Designing a minibinder for a Saprospiraceae sigma factor

The site on this Sigma-70 family RNA polymerase sigma factor, from a Saprospiraceae bacterium, is largely helical and mixes aromatic and aliphatic side chains with charged ones. A binder must cover the oily surface without stranding polar groups away from water. All structures and outcomes here are computed, and none has been checked by experiment.

Target: MQFGTFDQFYEATWSGLRGFLRSRGVHPDFLDDLLQESYLRFLAKPPRGKHFNQKKAYLYQIAIRIQIDQARRENFPRTQTSDYSPELEGQLQAKLDWSYLLNQLSEKECNLLWLAYAEEFSHEEISKIMGLQRSSIKVLLYRIKSKLKHYLE

Starting binder, 65 residues: MELLKRLVREAAANLDNLTKDDLAAAMVFIMLYGDPDSPMGEPDEEVLELIAAARRIIRRYIKSN

Backbone model:
Amino acid sequence: MQFGTFDQFYEATWSGLRGFLRSRGVHPDFLDDLLQESYLRFLAKPPRGKHFNQKKAYLYQIAIRIQIDQARRENFPRTQTSDYSPELEGQLQAKLDWSYLLNQLSEKECNLLWLAYAEEFSHEEISKIMGLQRSSIKVLLYRIKSKLKHYLE
Amino acid sequence: MELLKRLVREAAANLDNLTKDDLAAAMVFIMLYGDPDSPMGEPDEEVLELIAAARRIIRRYIKSN
């Protein structure tokens, strides 16, 4: 990958990747290191002949693998202090049904929502990012849609 | 459904103070109404405006981290 081309790819992707990793629960203290490692691995084995979104999907695959590997090695959960605040807890309940509804979704379901609707990846790209069968993506999204629609009625 | 539309309108009116709940409402709105395979039928003018608002919410939230 040419140097200038990588700079354009980085500028186009870093904020979305940061947002995705935050949606997966990555603590802010680790975000920058995880991003840097993801791009270093991307540069070490750049994909050939792929479109922008396919390259982006490959980057996201790398980031997930690093996160999973780091979580296994670190073996220490960090408690989010803001999530335990009684005042914040009360505000979350007052902001209501949306926080509750999203807490009913699994991590996999939340990742699907982010990839499909915040990042607008195709089902083929989501399949590769998450390691799921493509046929499962449509079914899972339909189930999430039905679940949330019932809460809105 | 009127609750979800109201949440998207309120978040779009205050893009400087977006929360995770605002992002979630925007994503859910696009999933239900903005998907070409939506069973909701052809979106009317109000829904089209709210789809655009939901995309602004998402873009601003991602940019702000």

Mutations are in the binder, and the partners its residues touch are the target's. Each round is compared with the current lead, initially the starting binder.

Round 1. Problem: Leu32 in helix 2 grazes Lys145, Lys149 and Leu152, while loop residue Asp35 hydrogen-bonds to Tyr117 and forms a salt bridge with Lys145. Is the L32W, D35W variant predicted to be a poorer binder? Solution: Yes, a poorer one, with no reliable placement on the target. Losing the carboxylate or adding two bulky rings could be responsible.

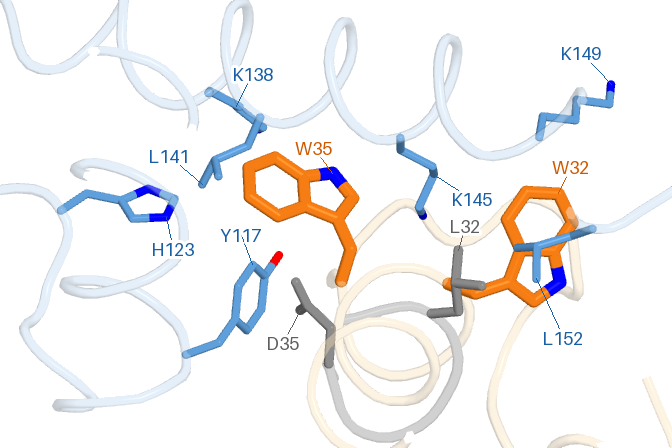
L32W and D35W near Tyr117 and Lys145, with old side chains gray, new ones orange and target residues blue. Throughout, dashed lines are the polar contacts of just the one model drawn; a bond that most other predictions lack is treated as absent in the text.

Round 2. Problem: Leu7 in helix 1 rests on Trp98, and Met27 in helix 2 on Ala118. Is L7M with M27I a predicted improvement? Solution: Yes, an improvement, and both are kept. Met7 stays on Trp98, and Ile27 brushes Leu113, Tyr117 and Ala118. Binder Ala25 gains contact with Trp98 and Arg55 with the Tyr117 backbone, suggesting better seating, though neither mutation can be credited alone.

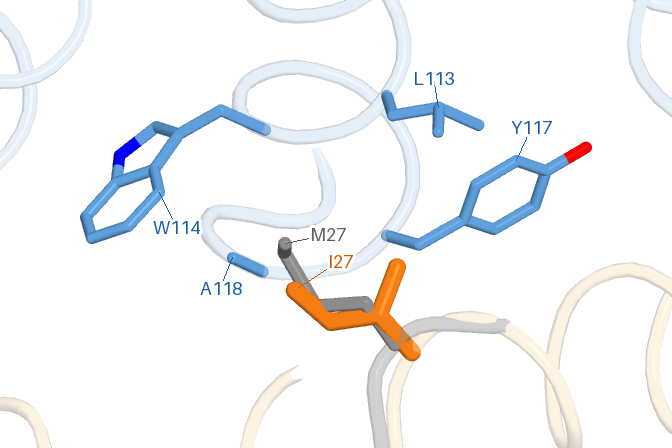
M27I beside Leu113, Trp114, Tyr117 and Ala118.

Round 3. Problem: Ile27 lightly touches Leu113, Tyr117 and Ala118, while Arg55 in helix 3 pairs with Glu120 and hydrogen-bonds to the Tyr117 backbone. What are I27V and R55Y likely to do to binding? Solution: Likely diminish it greatly, and the model cannot settle on a complex. Tyrosine cannot replace the salt bridge, a plausible but unisolated cause.

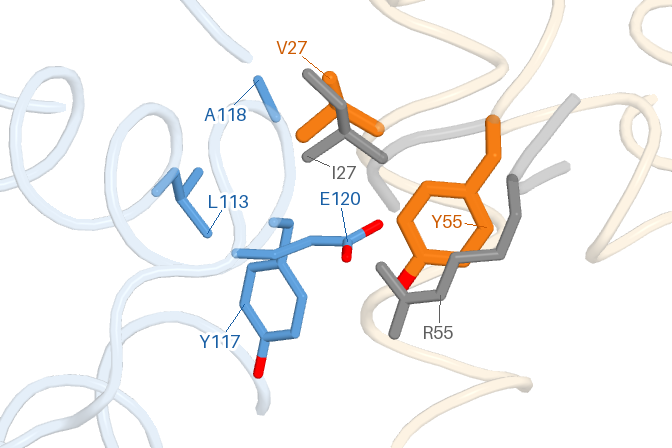
I27V and R55Y with Leu113, Tyr117, Ala118 and Glu120.

Round 4. Problem: Met31 in helix 2 lies against Leu113, Tyr117, Lys145 and Leu148, and Leu32 skims Lys145, Lys149 and Leu152. Do M31W and L32Q do anything to predicted binding? Solution: Yes, they weaken it sharply, leaving the docking uncertain. A rigid indole may not fit where flexible methionine does, although Gln32 could contribute.

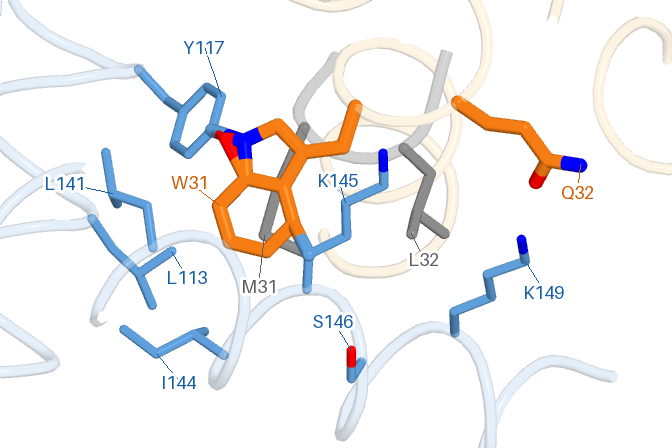
M31W and L32Q near Leu113, Tyr117 and Lys145.

Round 5. Problem: In helix 2, Lys20 just reaches Ser99, and Asp21 hydrogen-bonds to Ser99 while sitting near the like charge of Asp97. Is the K20L, D21E variant expected to bind more poorly? Solution: No, about equally, so the lead stands. Leu20 finds no lasting partner, Glu21 leans on Trp98, and binder Arg55 loses its Tyr117 bond. Relieved repulsion may offset the lost hydrogen bonds.

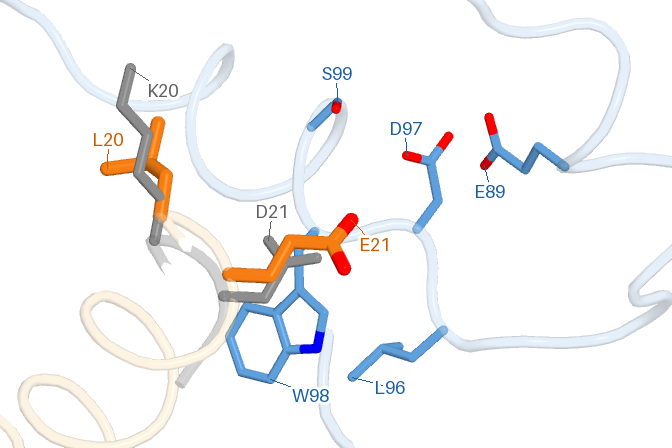
K20L and D21E near Asp97, Trp98 and Ser99.

Round 6. Problem: Asn65, the binder's last residue, glances off target Arg18. Is N65S a predicted improvement? Solution: No, it is on par and is not kept. Ser65 brushes target Arg18 and Arg22, and binder Ala24 leaves Trp98. This loose end seems to accept either small polar residue.

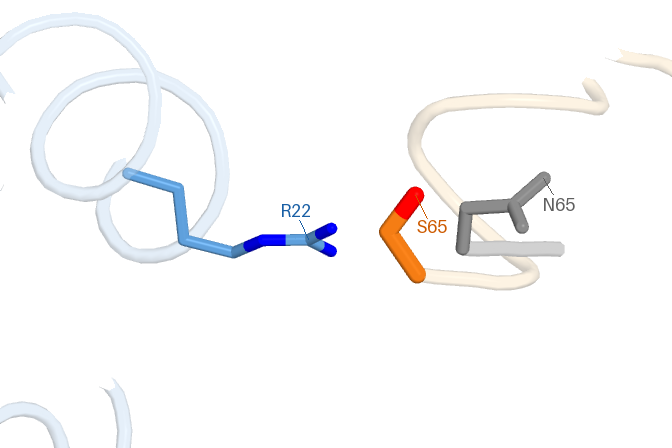
N65S beside target Arg22.

Round 7. Problem: Asp35 touches and hydrogen-bonds to Tyr117 and pairs with Lys145. What is D35M likely to do to binding? Solution: Likely diminish it severely, with no dependable bound arrangement. Methionine, like tryptophan in round 1, lacks the carboxylate, which suggests that these polar links anchor the loop.

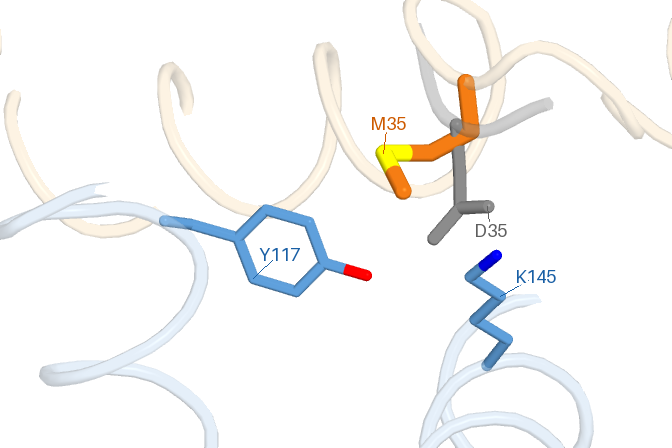
D35M with Tyr117 and Lys145.

Round 8. Problem: Ala24 in helix 2 touches Trp98 and Leu102. Does A24F do anything to modelled binding? Solution: Yes, it strengthens it greatly and joins the lead. Phe24 contacts Leu102, Cys110 and Leu113, apparently filling hydrophobic space that a methyl group leaves empty. Binder Met1 and Asp21 also gain backbone hydrogen bonds, with Leu152 and Trp98 respectively, though Asp21 loses one to Ser99.

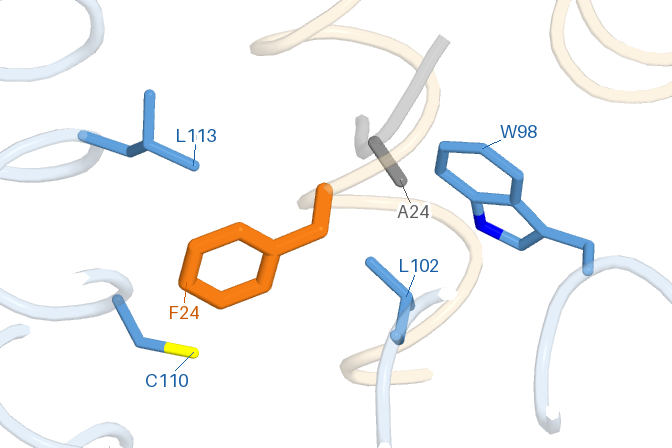
A24F among Trp98, Leu102, Cys110 and Leu113.

Round 9. Problem: Ala25 in helix 2 sits against Trp98. Is the A25L variant predicted to be a poorer binder? Solution: Yes, a poorer one. Leu25 still meets Trp98, but binder Met1 loses its backbone bond to Leu152. The larger side chain may push the partners slightly apart.

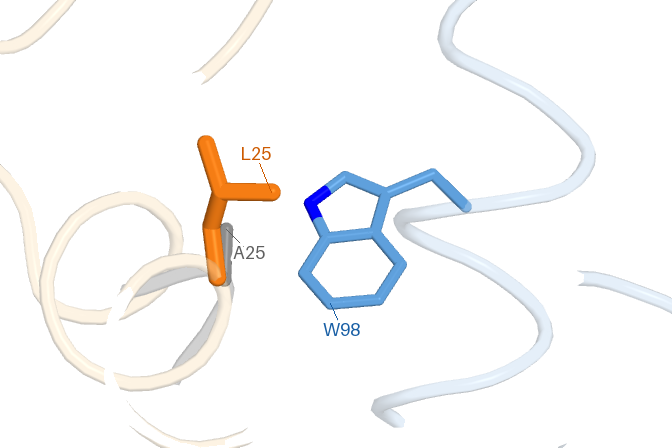
A25L against Trp98.

Round 10. Problem: Leu4 in helix 1 contacts Trp98 and Leu152. Is L4F an improvement in predicted binding? Solution: No, it is a large step backward. Phe4 keeps both partners, but the binder loses Met1's bond to Leu152 and Asp21's contact with Leu102. The ring probably fits poorly and displaces its surroundings.

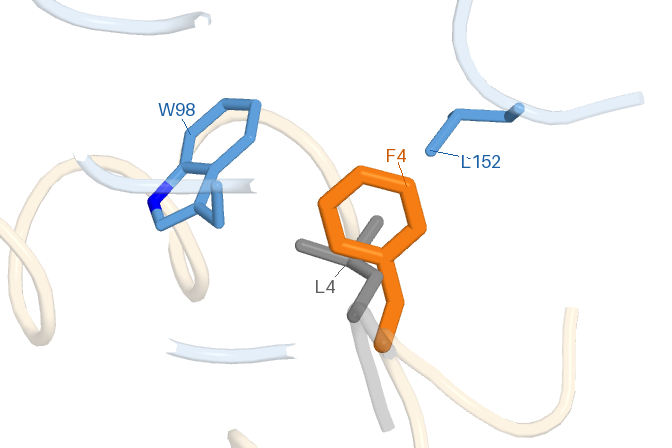
L4F with Trp98 and Leu152.

Round 11. Problem: Val28 in helix 2 nestles against Trp98 and Leu148. What is V28W likely to do to binding? Solution: Likely diminish it drastically, and no convincing complex emerges. A space that suits valine probably cannot hold an indole.

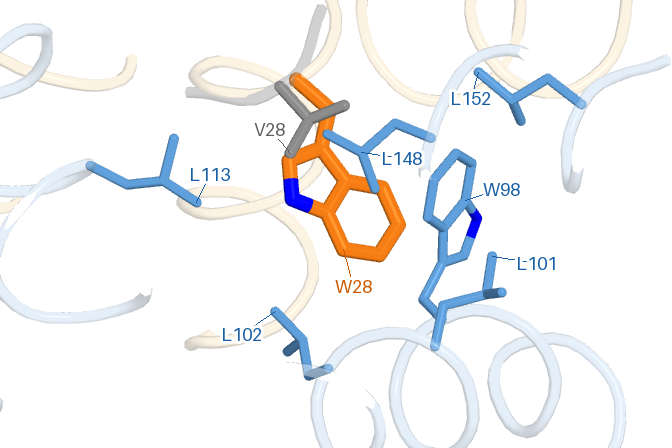
V28W near Trp98, Leu102, Leu113 and Leu148.

Round 12. Problem: Leu23 in helix 2 lies on Trp114. Does L23V do anything to predicted binding? Solution: Yes, it strengthens it and is carried forward. Val23 keeps Trp114, binder Phe24 now reaches that ring too, and Leu3 meets Asp97, while Asn65 loses a backbone bond to target Arg18. The shorter side chain may let helix 2 settle closer.

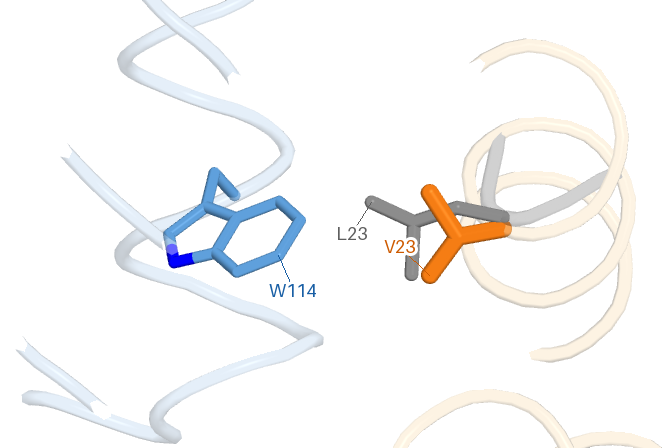
L23V beside Trp114.

Round 13. Problem: Ile30 in helix 2 grazes Tyr117, and loop residue Ser38 has no consistent partner. Is the I30L, S38E variant expected to be a poorer binder? Solution: No, an equivalent one, and the lead is unchanged. Leu30 still grazes Tyr117, while Glu38 forms a salt bridge with Lys145. That lysine already pairs with binder Asp35, so another acid may add little.

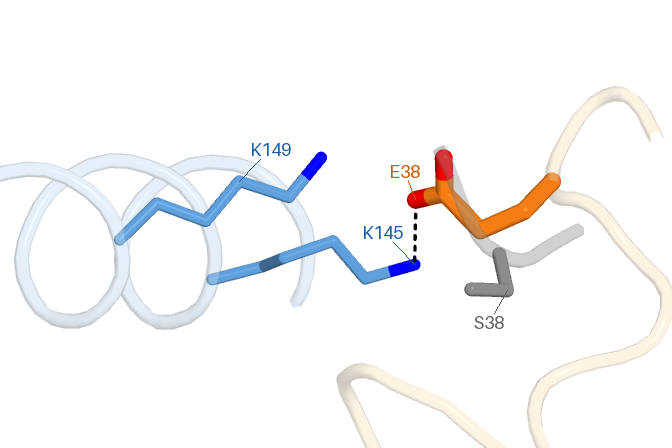
S38E near Lys145 and Lys149.

Round 14. Problem: Met7 contacts Lys95 and Trp98, and Met31 spans Leu113, Tyr117, Ile144, Lys145 and Leu148. Is M7S with M31V a predicted improvement? Solution: No, it is a major step backward. Ser7 retains only Trp98, Val31 only Tyr117 and Lys145, and binder residues 1, 3 and 4 lose contacts. Shortening both side chains probably sacrifices too much nonpolar packing.

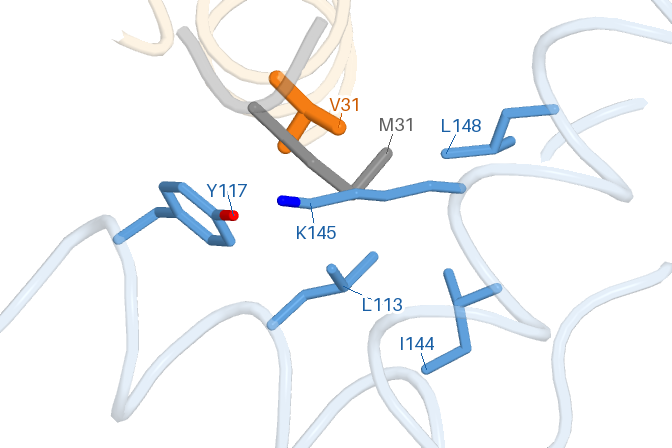
M31V among Leu113, Tyr117, Ile144, Lys145 and Leu148.

Round 15. Problem: Ile27 now sits against Leu113, Trp114, Tyr117 and Ala118. What is I27P likely to do to binding? Solution: Likely nothing, and isoleucine stays. Pro27 keeps Leu113 and Tyr117, while binder Val28 gains Leu113 and Asp22 pairs with Lys95. These gains may compensate, though the contacts do not explain why the helix tolerates proline.

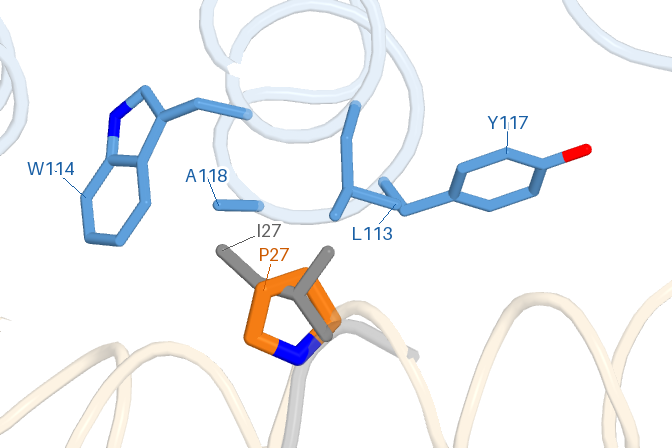
I27P with Leu113, Trp114, Tyr117 and Ala118.

Round 16. Problem: Arg6 in helix 1 skims Gly90, Gln91 and Ala94. Does R6K do anything to computed binding? Solution: Not really, it is neutral and is not adopted. Lys6 rests on Ala94, and binder Leu4 slips off Leu152. Either long, positive side chain seems adequate at this edge.

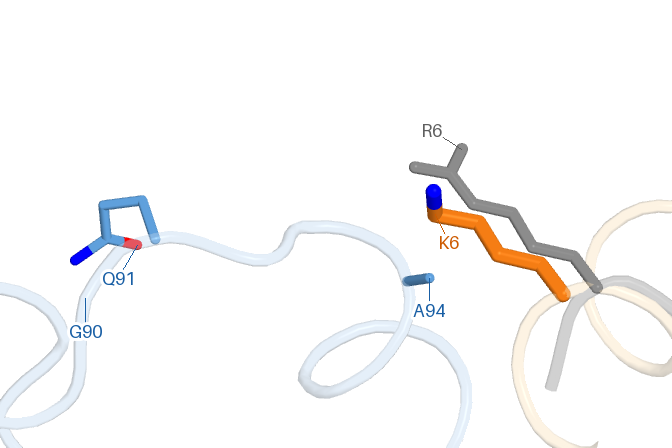
R6K near Gly90, Gln91 and Ala94.

Round 17. Problem: Arg6 makes the same light contacts, while Tyr61 in helix 3 hydrogen-bonds to target Arg22 and lies against it and Trp114. Is the R6E, Y61E variant predicted to be a poorer binder? Solution: Yes, much poorer. Glu6 has no stable contact, and Glu61 scarcely reaches either partner. An opposite charge near arginine apparently does not replace aromatic packing, although the charge reversal at position 6 may share the blame.

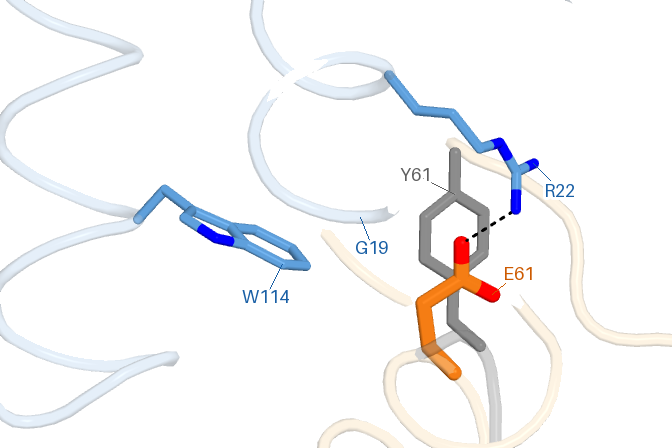
Y61E near target Gly19, Arg22 and Trp114.

Round 18. Problem: Phe24 contacts target Ser23, Leu102, Cys110, Leu113 and Trp114, while loop residue Asp37 brushes Lys145. Is F24R with D37N a predicted improvement? Solution: No, it is a big step backward. Arg24 keeps only Leu102 and adds a hydrogen bond to Asn103, while Asn37 loses touch. Together with round 8, this suggests the pocket needs nonpolar bulk, though D37N is not tested separately.

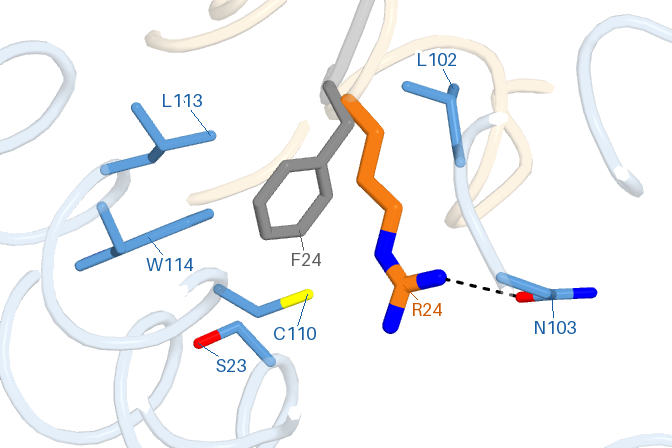
F24R near Leu102, Asn103, Cys110, Leu113 and Trp114.

Round 19. Problem: Met31 fills the space among Leu113, Tyr117, Ile144, Lys145 and Leu148, and Leu32 grazes Lys145, Lys149 and Leu152. What are M31V and L32E likely to do to binding? Solution: Likely diminish it. Val31 again keeps only Tyr117 and Lys145, Glu32 makes only glancing contacts, and binder Phe24 loses Leu113. The echo of round 14 suggests valine is too short, though it is never tried alone.

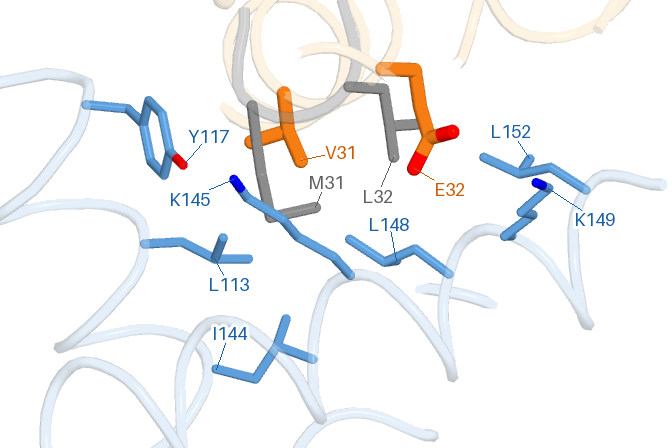
M31V and L32E near Leu113, Tyr117, Lys145 and Lys149.

The best design is the round 12 lead, carrying L7M, L23V, A24F and M27I. It is predicted to bind far better than the starting binder, with a confidently modelled interface.

Final binder: MELLKRMVREAAANLDNLTKDDVFAAIVFIMLYGDPDSPMGEPDEEVLELIAAARRIIRRYIKSN

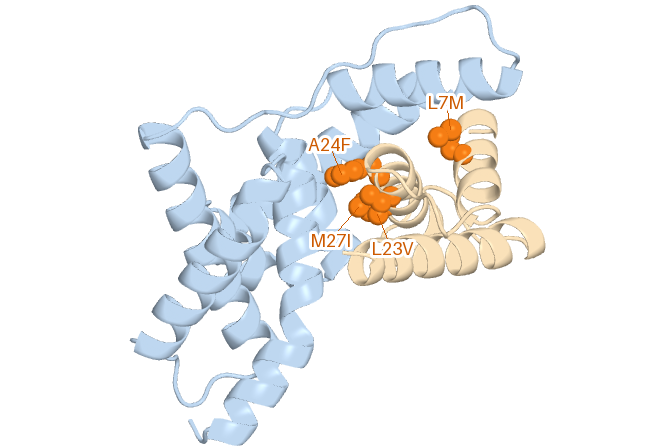
The final complex, with the target pale blue, the binder pale orange and side chains that differ from the start as orange spheres.

For this target, the predictions favor a closely fitted hydrophobic face on binder helix 2. Phe24 supplies a ring for the pocket at Leu102, Cys110 and Leu113, and long, flexible Met31 reaches Ile144 and Leu148. Compact Val23, Ala25 and Val28 suit the surfaces of Trp114 and Trp98, while position 27 accepts isoleucine or proline. Leu4 and Met7 add aliphatic cover for Trp98.

Around that core, the predictions favor Asp35 for Tyr117 and Lys145 and, less certainly, Arg55 for Glu120 and Tyr61 for target Arg22 and Trp114. They argue against extra bulk at positions 4, 25 and 28, against removing the acid at 35, and probably against a charge at 24 or a short or very bulky residue at 31.